Nanobody variants against a type II toxin-antitoxin system RelE/ParE family toxin

Target, a RelE/ParE family toxin from Adlercreutzia: MKYTLEFYETETGSCPVADFLISLPAKARRKATTYFEVLEEGGPNLREPYTKHLRDGLYELRCQCGQDTMRFIFFYFENRIIAATNGFREKTRKTPARELRLADERRKDYVRRYSNEA

Starting nanobody, numbered sequentially: EVQLVESGGGLVQAGGSLRLSCAASGFALSNYFMDWYRQAPGKQRVVVASIGVRGRGLYSNSVKGRFTISRDNAKNTVYLQMNSLKPEDTAVYYCAAIDQEPESEGLSRYWGQGTQVTVSS

All structures and binding effects described here were predicted by computation rather than measured.

1. The first design changed the nanobody's R to A at position 56 and Q to W at position 100, and computed binding went down. In the parent, here the starting nanobody, R56 lay against target L5, hydrogen-bonded to its backbone and formed a salt bridge with target E40, while Q100 rested on target K27. The variant could not be placed reliably, and the two effects could not be separated. Neither replacement was kept.

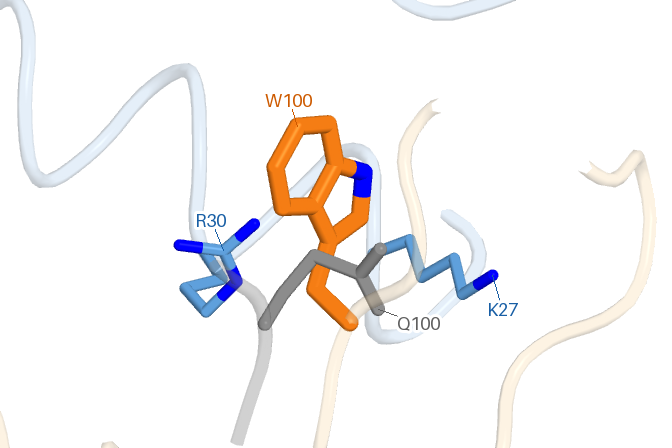
Q to W at position 100, overlaid on the parent's pose, with the old side chain gray, the new one orange and target K27 and R30 blue. Only one of the repeated predictions is pictured each time, with dashes for its possible hydrogen bonds; the description keeps to bonds found in a majority of the models.

2. Replacing D with N at position 35 and G with R at position 52 greatly reduced predicted binding. The parent's D35 formed a salt bridge with target R29, and its G52 grazed target E37. No dependable complex emerged, but the lost charge or the bulk added at a glycine could have been responsible.

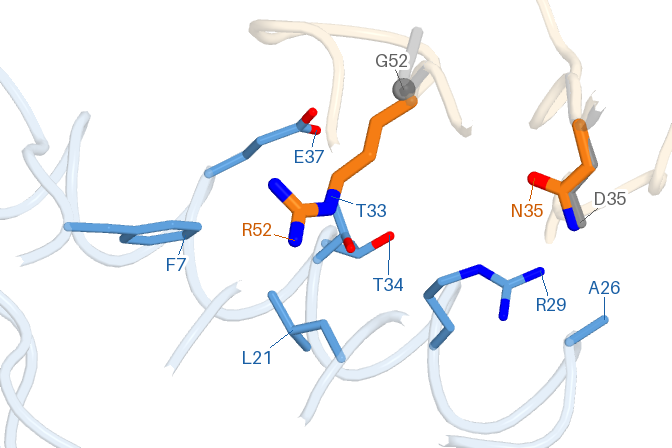
G to R at position 52 and D to N at position 35, overlaid on the parent's pose, with target residues including R29, T33 and E37.

3. For D to Y at position 35 with R to S at position 54, the predicted effect was strongly negative. These replacements removed the charges behind the parent's salt bridges from D35 to target R29 and from R54 to target E37 and E41. Where the new side chains sat remained uncertain.

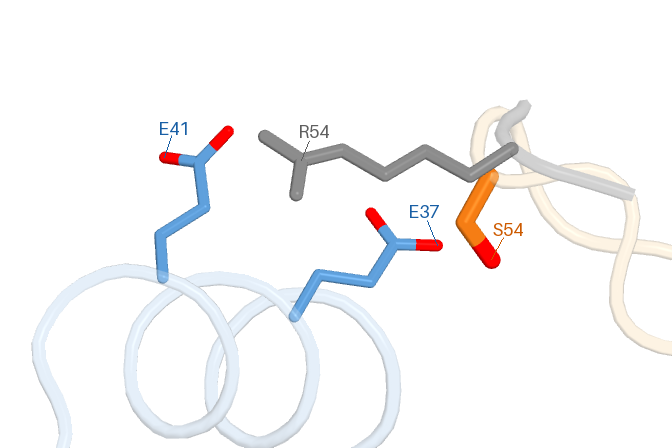
R to S at position 54, overlaid on the parent's pose beside target E37 and E41.

4. Combining R to L at position 54 with E to P at position 105 left predicted binding essentially unchanged. L54 gave up the arginine's salt bridges but still lay against target E37, with a backbone hydrogen bond to it. In CDR3, P105 brushed target K27, where the glutamate had had no steady partner. Binder L58 also gained target A18, and binder N61 lost its hydrogen bond to target D19. The charge at 54 seemed dispensable, but the parent was retained.

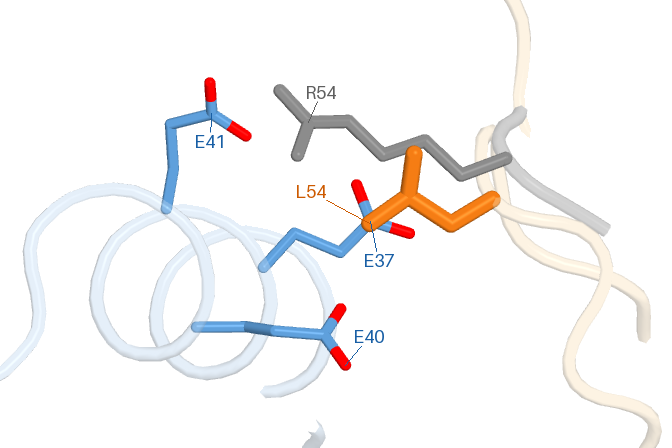
R to L at position 54, with target E37, E40 and E41.

5. R to N at position 54, together with L to Y at position 58, was predicted to be harmful. The parent's L58, in CDR2, nestled against target F7, L21 and R29. Tyrosine may have been too large or polar for that mostly hydrophobic site, although the pose was unreliable and N54 could have contributed.

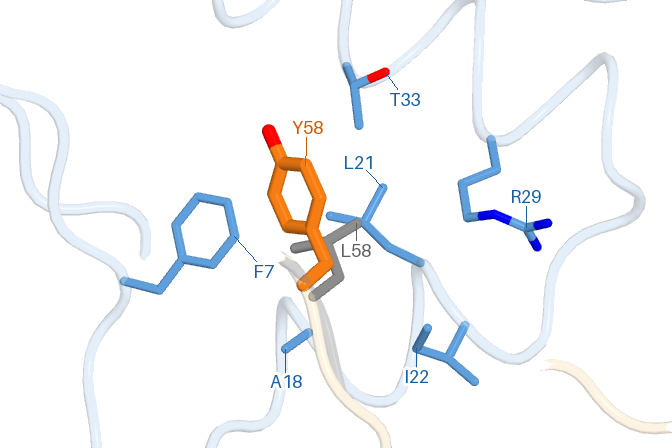
L to Y at position 58, with target residues including F7, L21 and R29.

6. With D to Y at position 35 alone, computed binding went down sharply. The design had no trustworthy pose, but the likely cause was trading a small acidic partner of target R29 for a bulky neutral ring. This replacement was enough to account for the drop in design 3, which therefore said little about S54.

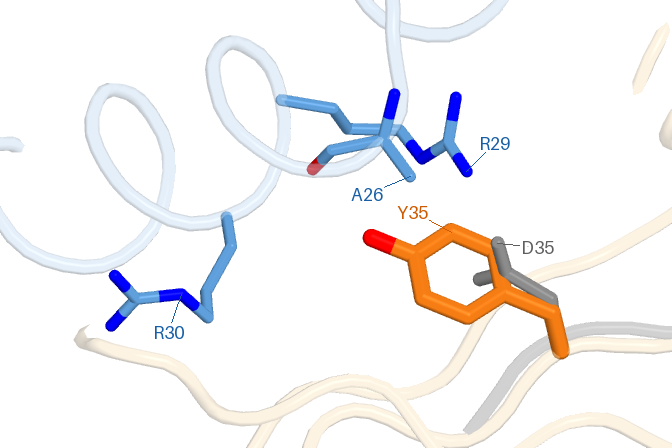
D to Y at position 35, overlaid on the parent's pose near target A26, R29 and R30.

7. The next design carried G to N at position 52 and I to Q at position 98, and predicted binding was much reduced. Both parent residues made only glancing contact, G52 with target E37 and I98 with target A26 and R30. Those contacts did not explain so large a loss, and the variant's placement was unresolved. As in design 2, losing the glycine may have disturbed CDR2.

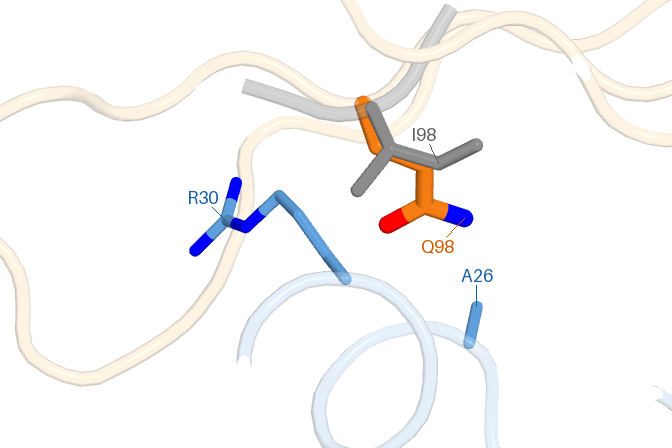
I to Q at position 98, with target A26 and R30.

8. L to M at position 58 had a negative predicted effect. Methionine is also hydrophobic, but it is unbranched and more flexible. Although no clear pose was obtained, the result suggested that the site formed by target F7, L21 and R29 was sensitive to shape as well as polarity.

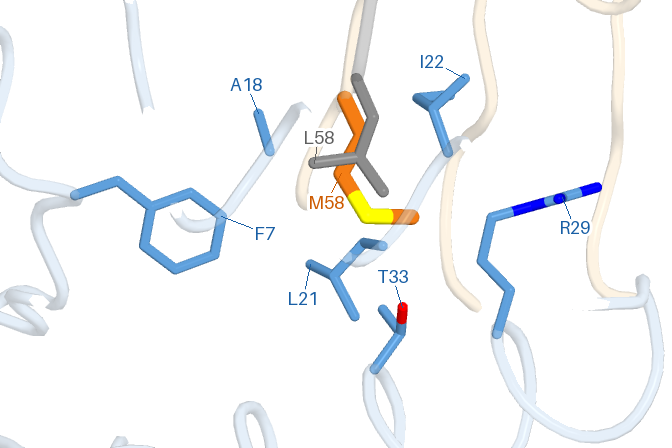
L to M at position 58, among target F7, A18, L21, I22, R29 and T33.

9. Pairing R to L at position 54 with R to Q at position 109 was predicted to be harmless, with no real gain. L54 stayed against target E37 without the salt bridges, and Q109 lost the arginine's faint contact with target A26. Again binder L58 picked up target A18 while binder N61 let go of target D19. The parent stayed the same.

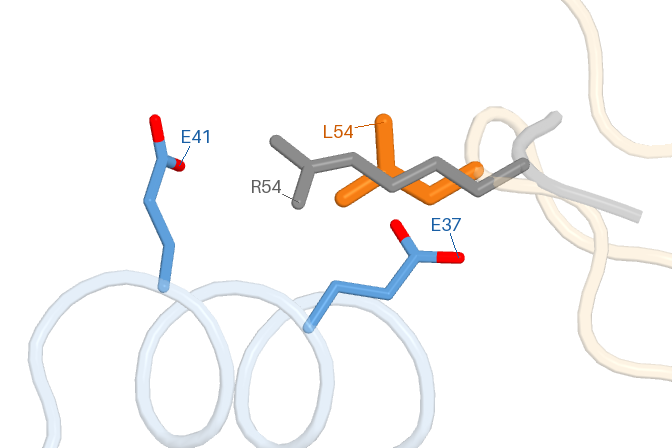
R to L at position 54, beside target E37 and E41.

10. After D to Q at position 35 and Y to F at position 59, computed binding went far down. The parent's Y59 only skimmed target I22, so the missing salt bridge to target R29 was the likelier cause, though there was no reliable structure to confirm it. Designs with N, Y and Q at 35 had all fared badly, consistent with a need for negative charge.

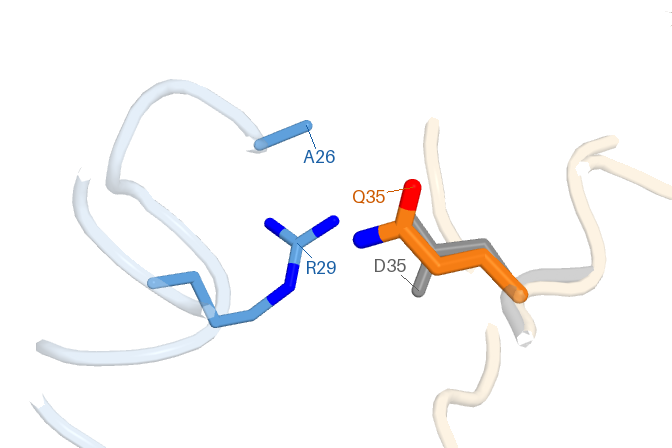
D to Q at position 35, overlaid on the parent's pose near target A26 and R29.

11. F to W at position 33 was predicted to be very harmful. In the parent, this CDR1 phenylalanine lay against R30 and T33 on a target helix. The variant found no convincing fit, perhaps because the larger indole ring had too little room against that helix.

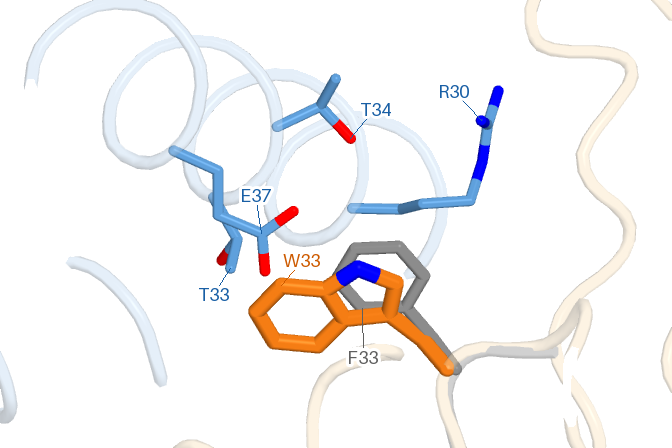
F to W at position 33, overlaid on the parent's pose with target R30, T33, T34 and E37.

12. Changing L to V at position 58 reduced predicted binding. Valine is shorter and branches closer to the backbone, so it may not have reached target F7, L21 and R29 as leucine did. Its own contacts could not be established.

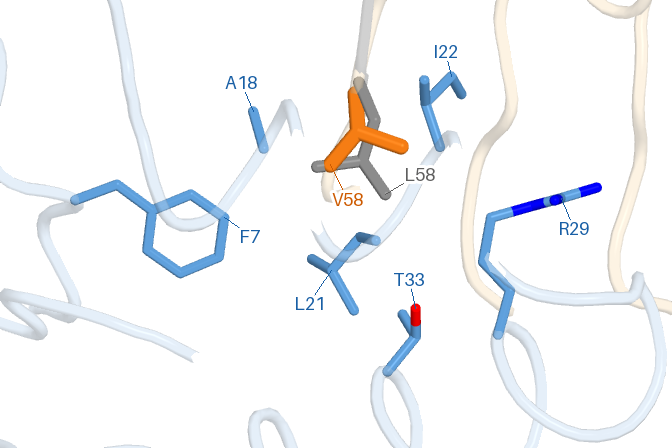
L to V at position 58, with target residues including F7, L21 and R29.

13. With R to L at position 54 and R to P at position 109, computed binding held about level. L54 again kept contact with target E37 while losing the salt bridges, and P109 gave up a marginal contact with target A26. Neither arginine appeared essential, and the starting nanobody remained the parent.

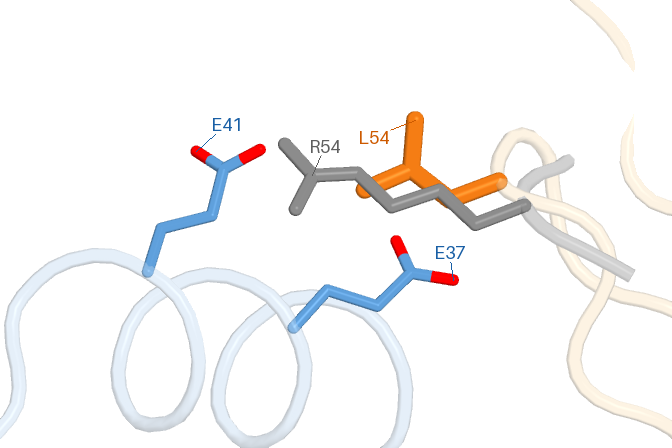
R to L at position 54, shown with target E37 and E41.

14. R to K at position 54 and I to L at position 98 together improved predicted binding. K54 still lay against target E37, but its salt bridges now went to target E40 and E41. L98 settled onto target A26, which isoleucine had only grazed. Binder L58 gained target A18, and binder N61 lost its hydrogen bond to target D19. Closer packing at 98 or the rearranged salt bridges could have helped, but neither was tested alone. This design became the parent.

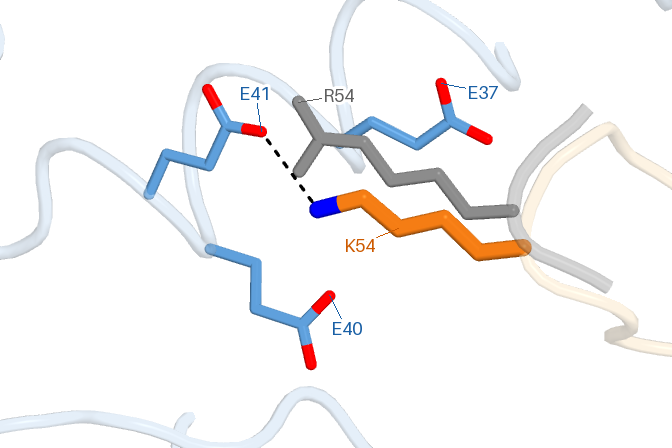
R to K at position 54, with target E37, E40 and E41.

15. On that background, K to L at position 54 with P to D at position 102 had a positive predicted effect. L54 lost the lysine's salt bridges, packed against target E37 and E41, and made a backbone hydrogen bond to E37. Whereas P102 had rested on target K31, D102 formed a salt bridge with target K27 and a backbone hydrogen bond to target R30. Binder F33, Y37 and V47 all gained contact with target R29, while binder L58 lost target A18 and binder E101 lost its backbone hydrogen bond to target R30. An acidic residue plausibly suited this basic stretch of helix, though its contribution was not isolated. Both replacements were carried forward.

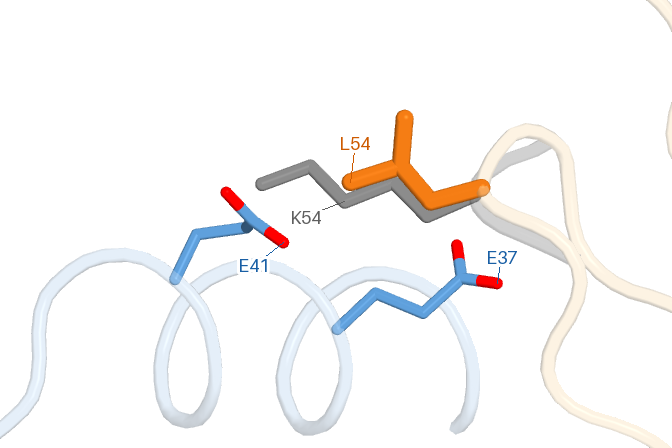
K to L at position 54, with the old binder overlaid on the new pose beside target E37 and E41.

16. L to N at position 58 and E to Y at position 103 sent computed binding steeply down. Polar N58 kept only slight contact with target F7 and L21 and no longer reached target R29. Y103 had no steady partner, whereas E103 had formed a salt bridge with target K31. Elsewhere, binder S60 and K64 gained contacts with target I22 and E9, while binder V53, L98 and D102 lost contacts with target E37, K27 and R30, respectively. Either the weaker hydrophobic packing or the lost charge could have explained the drop, and the parent was kept.

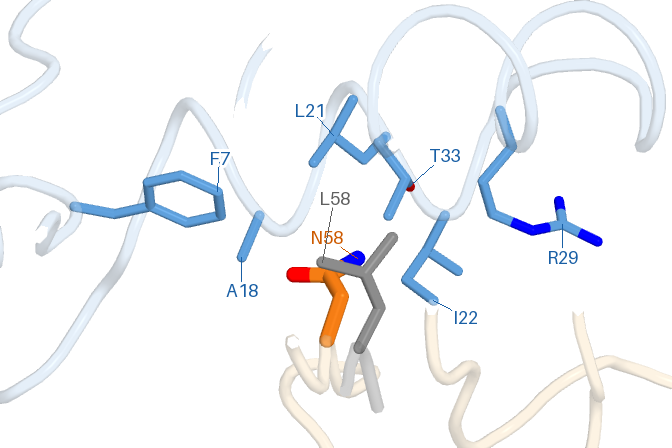
L to N at position 58, with target residues including F7, L21 and R29.

17. R to L at position 56 was predicted to be helpful. The arginine's salt bridge with target E40 and its hydrogen bond to the backbone of target L5 disappeared, as did binder V53's backbone hydrogen bond to target E37. L56, however, kept the packing against target L5 and E37 and its own backbone hydrogen bond to E37, and added target F7 and T33. Leucine probably extended the hydrophobic patch beside binder L58, which the alanine of design 1 would have been too small to do. The replacement was kept.

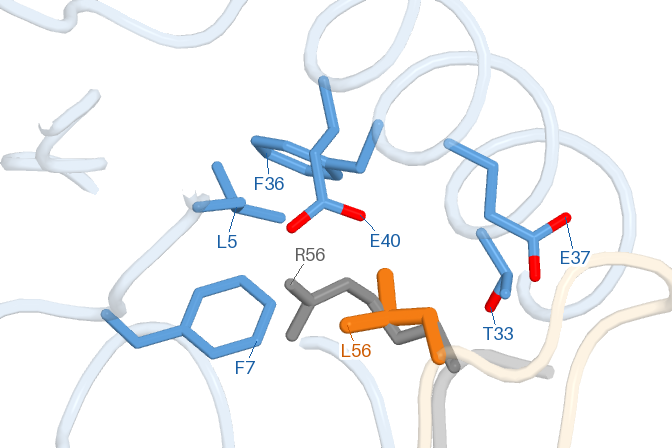
R to L at position 56, with target L5, F7, T33, F36, E37 and E40.

Design 17 was the best overall, with predicted binding greatly improved over the start. It carried R to L at positions 54 and 56, I to L at position 98 and P to D at position 102, and its interface was modelled with confidence.

Final nanobody: EVQLVESGGGLVQAGGSLRLSCAASGFALSNYFMDWYRQAPGKQRVVVASIGVLGLGLYSNSVKGRFTISRDNAKNTVYLQMNSLKPEDTAVYYCAALDQEDESEGLSRYWGQGTQVTVSS

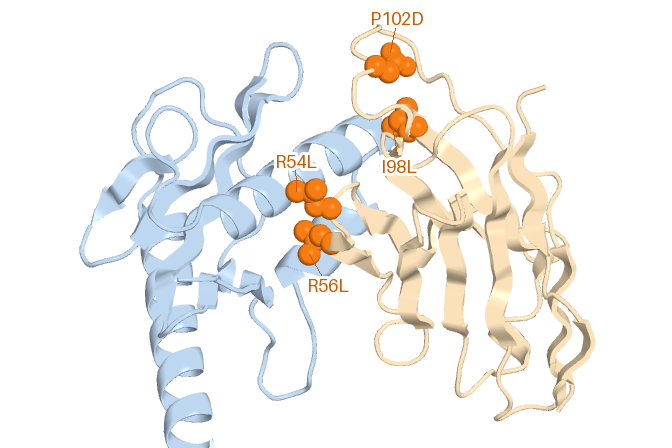
The whole final complex, with the target pale blue, the binder pale orange and side chains that differ from the start as orange spheres.

The predictions favored a binder that met the target's basic helix with acidic side chains: D35 against target R29, D102 against target K27 and E103 against target K31. The evidence was strongest for D35, since the other two positions changed only in pairs. Target R29 was central, also taking hydrogen bonds from binder Y37 and S50. Along the same helix, the preferred design had phenylalanine at binder position 33 and leucine at 98.

Over target L5, F7 and L21, the predictions favored leucines at binder positions 56 and 58. Position 54 accepted arginine, lysine or leucine, all of which lay against target E37, so it apparently needed no positive charge despite its acidic neighbors. The predictions argued against neutral replacements for D35, tryptophan at 33, and methionine or valine at 58. Tyrosine or asparagine at 58 and larger residues in place of G52 also looked unfavorable, though each was tried only alongside another replacement.